# Fitting a minibinder to a DUF2591 domain

How does a small helical protein hold on to a surface where leucine, methionine and proline lie alongside charged side chains and backbone polar groups? It has to cover the greasy parts without leaving polar atoms stranded. That was the problem posed by a DUF2591 domain-containing protein from Aliikangiella coralliicola.

Target sequence: MGGLVMSYTQEQLEAMSDYEINRLVADNENVDYDIFHHIDAECTIHDVNDQSEINYCNNPAQIMPIALGSRIGSAWSYFEGISDYWKAKGSTQRKPGPFVRFESISKDDPYRAICIVYLLMQGDE

Starting binder, 67 residues: GLSDEEKAAFILEMFEEWEDEFVAALQNPAARQLIKQRLEDMLSPEMAERVLEVMEERVRERLAEQQ

Here is the predicted structure of the unmutated complex.
Amino acid sequence: MGGLVMSYTQEQLEAMSDYEINRLVADNENVDYDIFHHIDAECTIHDVNDQSEINYCNNPAQIMPIALGSRIGSAWSYFEGISDYWKAKGSTQRKPGPFVRFESISKDDPYRAICIVYLLMQGDE
Amino acid sequence: GLSDEEKAAFILEMFEEWEDEFVAALQNPAARQLIKQRLEDMLSPEMAERVLEVMEERVRERLAEQQ
Repeated sequence: MGGLVMSYTQEQLEAMSDYEINRLVADNENVDYDIFHHIDAECTIHDVNDQSEINYCNNPAQIMPIALGSRIGSAWSYFEGISDYWKAKGSTQRKPGPFVRFESISKDDPYRAICIVYLLMQGDE
Repeated sequence: GLSDEEKAAFILEMFEEWEDEFVAALQNPAARQLIKQRLEDMLSPEMAERVLEVMEERVRERLAEQQ
């Protein structure tokens, strides 16, 4: 699926703002949002249906359900011989693929780290 | 594949590793419903209910500790 899938390196994602990360997660989840422009601050995104702020990088209610679904999808592969996504939680390597330790990416921003791992997994698929 | 018991154990291991983050999410009713939905996608209805109850018990314990 070349050309149709956004693919970013870990370094590129780590350099992005929360706003850019939030947009990418929303895009991959097929969420429709409006962009609000702020004077002297990063833009924010808001769900088109109720205008509530979408902020995966800072909102466990928004990112943890996504993390559960994405990680468990890969967990079946771990017991069947592949565990690419679960390695972001531990240090085990079962086969080549994205491998990101949450501890090594963000010590102060666990939700953002989870967002980055999610995006790496989307690009690798 | 994996049995329901093996899947449940793996999910609970993930929950334990990210307990603070999951407990925070589970306090939100909409997020709780999404987590329940994900569990039901991965497990039998009976096992999904048992796993969710383990998670919910931990949330209740955390809220009681805050009192």

All structures and binding changes here came from a computational model judging predicted interfaces, and none was measured. Each round made swaps in the parent, the best binder up to that point, and was compared with it.

## Round 1: F10R+W18H+M42K

Binder F10 packed on target A75 and F79, W18 on target F102 and I114, and M42 on target L68, I72 and W76. Introducing these swaps was predicted to lower binding sharply. No reliable pose emerged. Putting polar or charged groups against nonpolar surface probably hurt, though no single swap could be blamed.

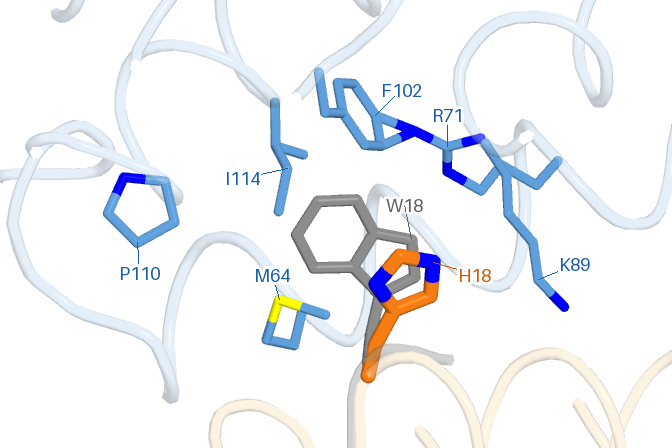
W18H laid onto the parent's pose, with the old side chain gray, the new one orange, and target residues including F102 and I114 blue. Only one of the repeated predictions is pictured each time, with dashes for its possible hydrogen bonds; the text counts only contacts that most of the models share.

## Round 2: E21F+A24W+A31L

Binder E21 lay against target M64 and Y111, A24 against target P60, and A31 against target A61. The substitutions greatly reduced predicted affinity, and the binder could not be placed with confidence. The added bulk may have crowded a close approach to the target.

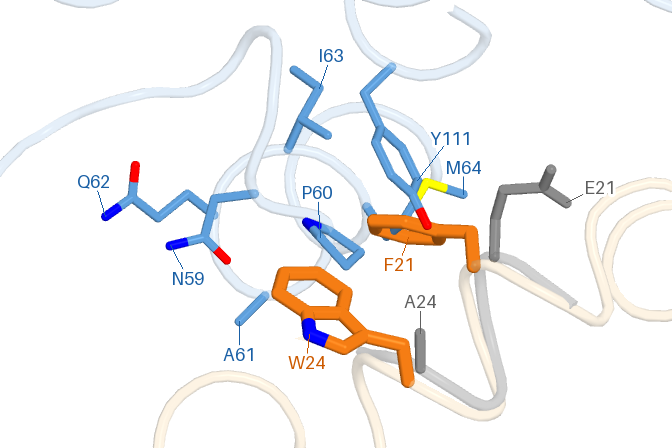
E21F and A24W laid onto the parent's pose, near target P60, M64 and Y111.

## Round 3: L34V

L34, on the binder's second helix, packed on target P65. For the valine variant, modelled binding showed a loss relative to the parent. The pose became uncertain. Valine is shorter and less comfortable in a helix, and either could have loosened the fit.

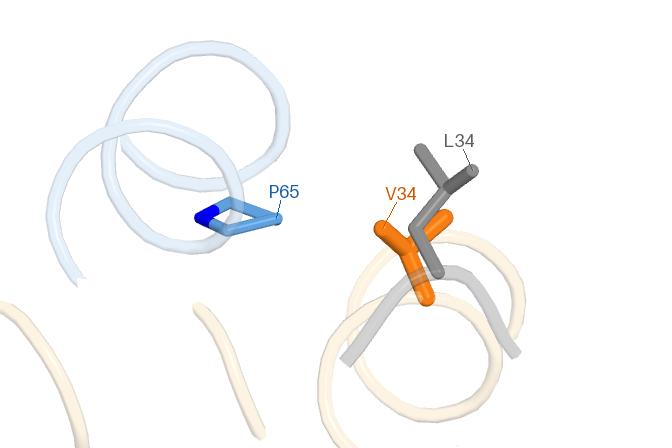
L34V beside target P65.

## Round 4: A24G+I35F+M42F

Binder A24 touched target P60, I35 touched target P65 and L68, and M42 reached target L68, I72 and W76. What these swaps did was cut predicted binding heavily, leaving no dependable pose. Glycine may have weakened the first helix, or the rings may have fitted poorly where aliphatic chains had been.

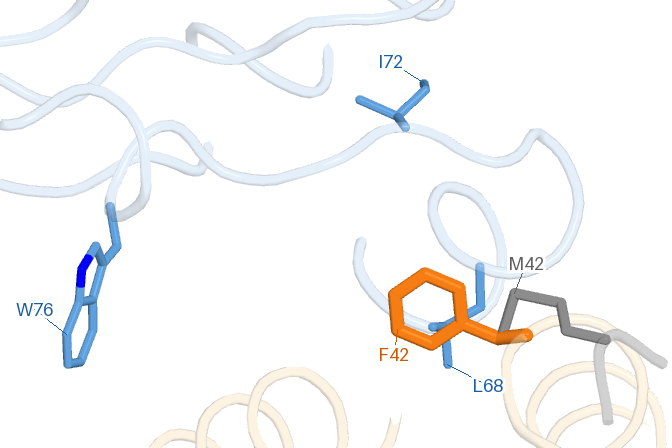
M42F among target L68, I72 and W76.

## Round 5: N28D

N28, in the loop between the binder's first two helices, rested on target A61. The model classed the aspartate mutant as affinity-reducing. It had no trustworthy pose, and the old contact did not explain why a swap that added charge but kept the shape should cost binding.

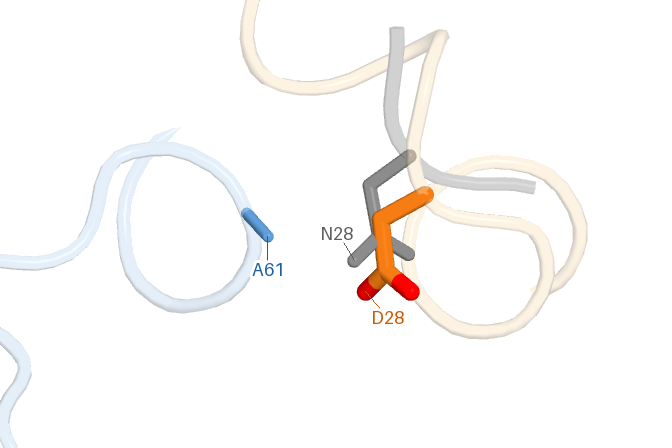
N28D next to target A61.

## Round 6: E6Q+E13N+E17D

On the binder's first helix, E6 and E13 had no steady partners, while E17 sat near the like charge of target E103. Introducing the three swaps lowered computed binding by a wide margin, and the pose was unresolved. Asparagine and aspartate support helices less well than glutamate, so the damage may have been to the binder itself.

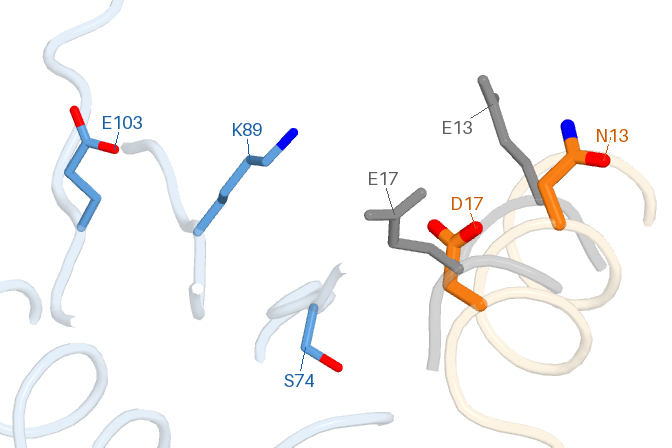
E17D and E13N with target S74, K89 and E103.

## Round 7: F10V

F10, on the binder's first helix, packed on target A75 and F79. The F10V substitution enhanced predicted affinity, and this variant became the parent. V10 kept target F79 and touched W76 instead of A75. A smaller side chain that was still nonpolar perhaps let the helix settle more easily.

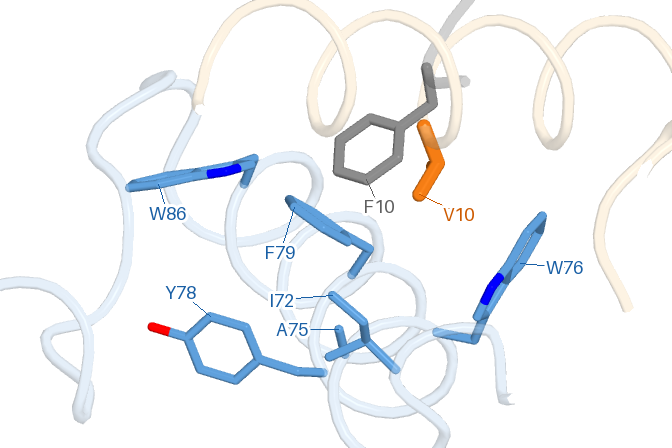
F10V near target A75, W76 and F79.

## Round 8: R38V

In this parent, R38 on the binder's second helix only grazed target P65, L68 and G69. Modelled binding of the valine variant came out as a large loss, with no settled pose. Such light contacts hardly explained it, though arginine's reach, charge or helix preference might have mattered.

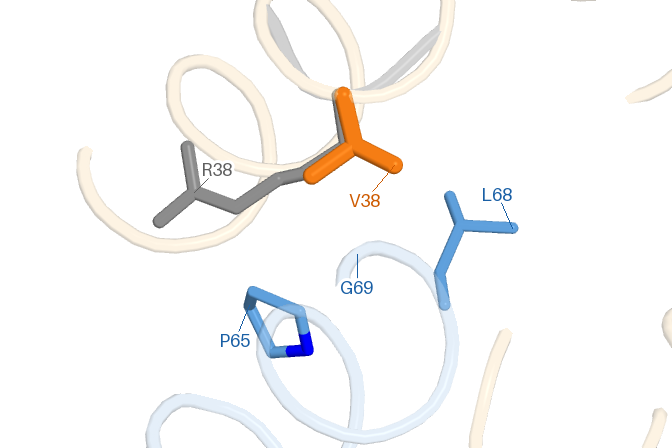
R38V laid onto the parent's pose, facing target P65, L68 and G69.

## Round 9: K7R

Binder K7 packed on target W76. The swap essentially left predicted binding as it was, so the parent kept its lysine. R7 still lay on target W76, and binder L2 picked up target F79. Either long, positive side chain seemed able to cover the ring.

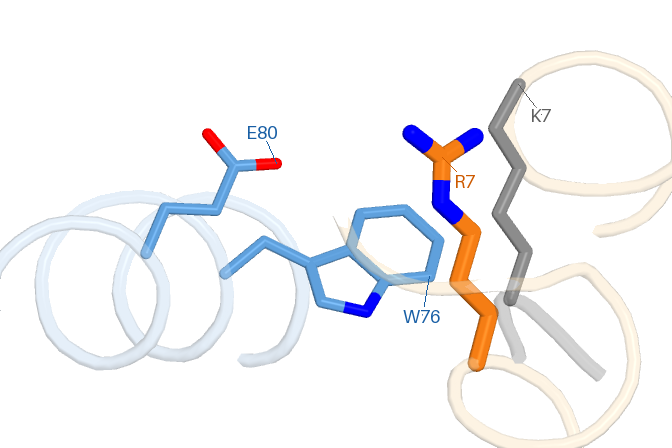
K7R with target W76 and E80.

## Round 10: E13I+E17K+M42G

Binder E13 and E17 had no steady contacts in this parent, and M42 just brushed target L68 and W76. The triple mutant was classed as strongly affinity-reducing in the model. No clear pose was found. A charge reversal and a glycine within a helix were both plausible causes, but they could not be separated.

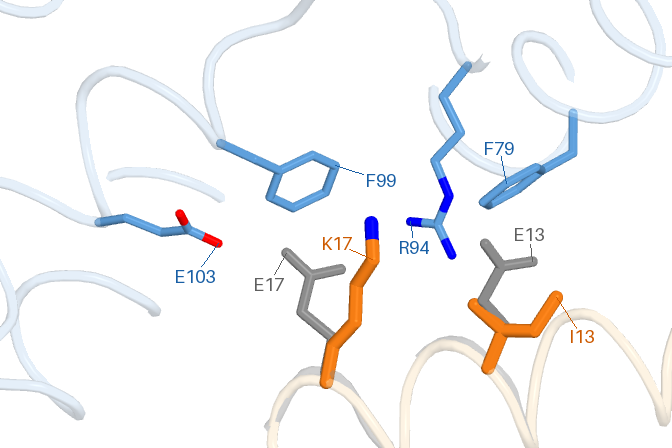
E17K and E13I laid onto the parent's pose, with target F79, R94, F99 and E103.

## Round 11: E13P

E13 sat within the binder's first helix without a regular target partner. Introducing proline was predicted to lower binding steeply, and the pose was lost. Proline lacks the amide hydrogen a helix needs, so it probably distorted the segment carrying binder M14, W18 and E21.

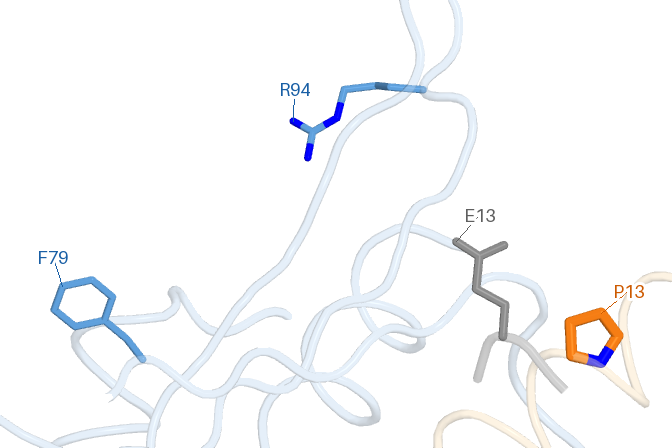
E13P with target F79 and R94.

## Round 12: W18Y+E21I+R38H

Binder W18 now packed on target M64, I114 and V117, and E21 on target M64, P110, Y111 and I114, while R38 skimmed target P65, L68 and G69. The substitutions markedly reduced computed affinity, and no convincing complex formed. Each shortened a side chain, which may have left gaps in the packing.

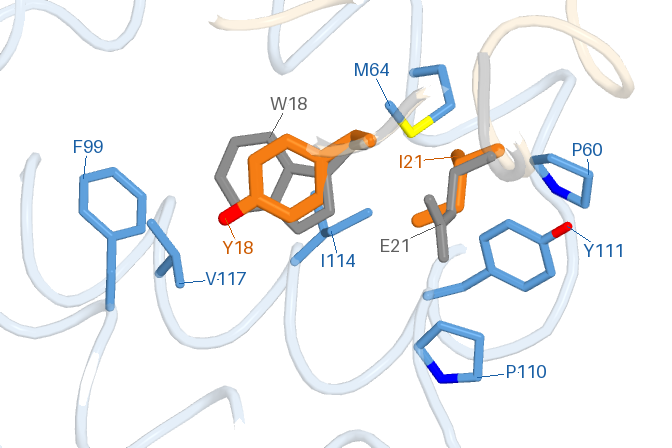
W18Y and E21I laid onto the parent's pose, near target M64, P110, Y111 and I114.

## Round 13: W18I+F22V+D41Q

Binder W18 covered target M64, I114 and V117, F22 covered target M64 and L68, and D41 had no steady contact. The predicted result for binding was a heavy loss against the parent. The placement was unreliable. Removing both aromatics around target M64 was the likeliest cause, as the smaller replacements could cover less surface.

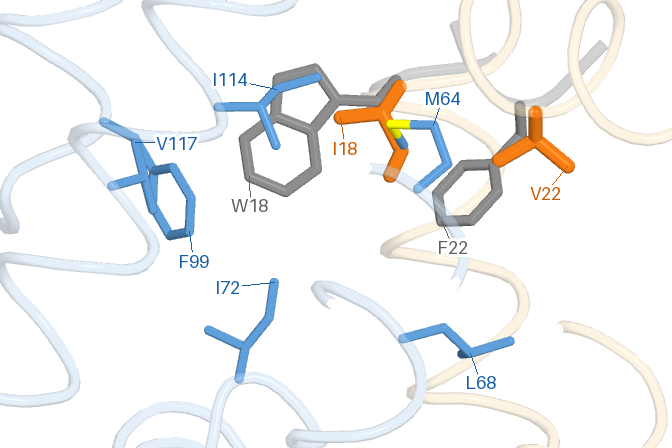
W18I and F22V laid onto the parent's pose, around target M64, L68 and I114.

## Round 14: M14L+N28D+M42Q

Binder M14 packed on target A67, L68 and I72, N28 rested on target A61, and M42 made glancing contact with target L68 and W76. What the swaps did was boost predicted binding greatly, and all three passed into the new parent.

The pose shifted. L14 packed on target L68 and R71, D28 stayed on target A61, and Q42 hydrogen-bonded to target R71 and the L68 backbone. Binder E17 and W18 gained hydrogen bonds to the backbones of target S74 and I72, respectively, and binder I11 reached target L68. Binder L2 and K7 left target W76, and binder E21 left target I114.

The new hydrogen bonds plausibly fixed the helices in place, with glutamine's amide doing what methionine could not. Still, no swap could claim the gain alone, and N28D by itself had been unfavorable in the starting design.

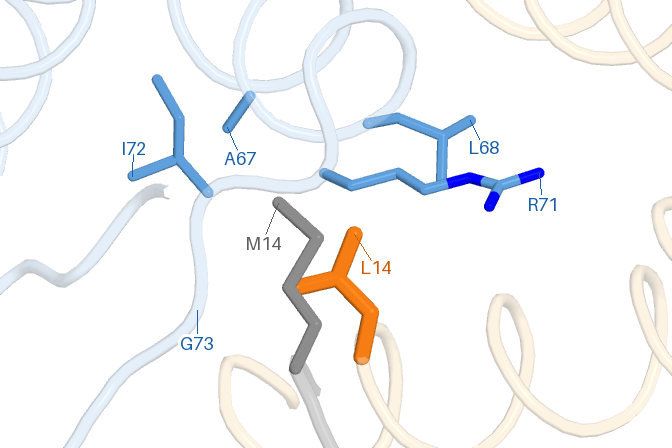
M14L with target A67, L68, R71, I72 and G73.

## Round 15: L14A+E21I+D28N

Binder L14 lay on target L68 and R71, E21 on target M64, P110 and Y111, and D28 on target A61. The model rated this mutant as severely affinity-reducing and gave no firm pose. Alanine probably left a hollow over target L68, although E21I had also been part of the loss in round 12.

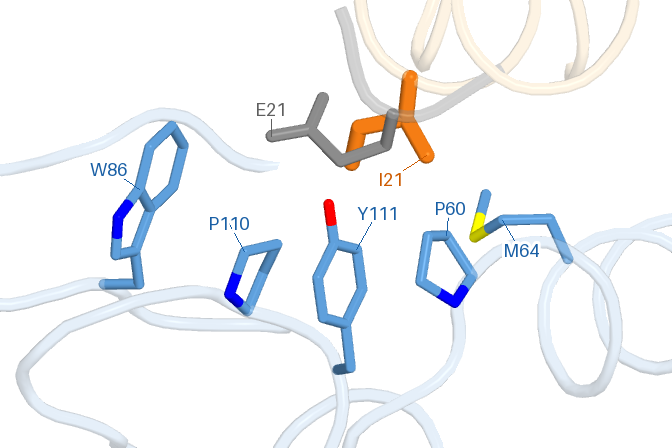
E21I near target M64, P110 and Y111.

## Round 16: R38A

Binder R38 now formed a salt bridge with target E29 and packed on target P65, I66 and G69. Introducing alanine was predicted to lower binding substantially. A38 touched only target L68, and the pose shifted. Binder L2 and K7 returned to target W76, and L2 also met F79. Binder E17 and W18 lost their hydrogen bonds to the target backbone, and W18 left target M64. Arginine's length and charge seemed to help anchor the whole arrangement.

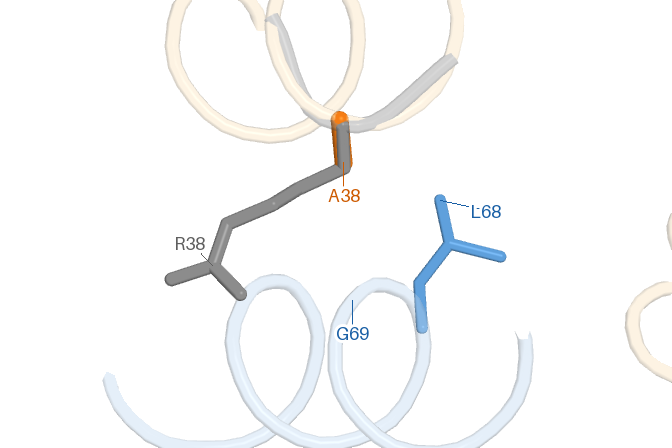
R38A near target L68 and G69, with the old binder laid onto the new pose.

## What the target wants

The best design was that of round 14, carrying F10V+M14L+N28D+M42Q. It had a confidently modelled interface and was predicted to bind far better than the start.

Final binder: GLSDEEKAAVILELFEEWEDEFVAALQDPAARQLIKQRLEDQLSPEMAERVLEVMEERVRERLAEQQ

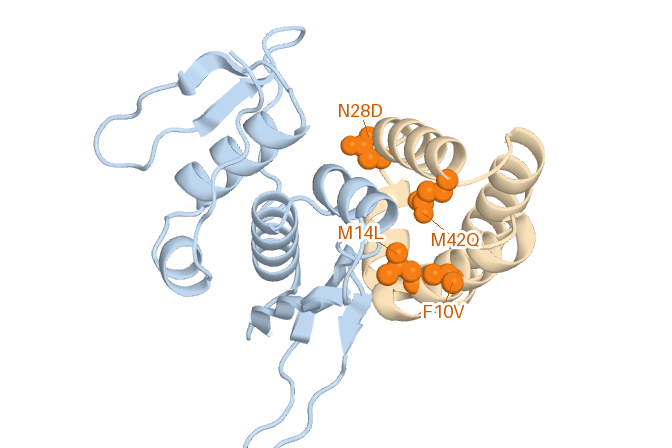
The whole final complex, with the target pale blue, the binder pale orange and side chains that differ from the start as orange spheres.

The predictions favored nonpolar cover for target M64, P65 and L68: aromatic W18 and F22 over M64, aliphatic I11, L14 and L39 around L68, and L34 and I35 on P65. Binder W18 also reached target A88, P110 and I114, while the long E21 side chain lay along target P110 and Y111. Small alanines at binder positions 24, 25 and 31 sat beside D28 against target P60 and A61. Valine beat phenylalanine at position 10, though it had no steady contact in the final pose.

Around that core, the favored design paired polar groups: binder R38 with target E29, Q42 with target R71 and the L68 backbone, and E17 and W18 with the backbone at target S74 and I72.

The predictions argued against shortening binder R38 or L34 and against proline in the first helix. Less certainly, since these came only in combinations, they disfavored replacing binder W18, F22 or E21, adding bulk near target P60 and A61, and putting glycine in the helices.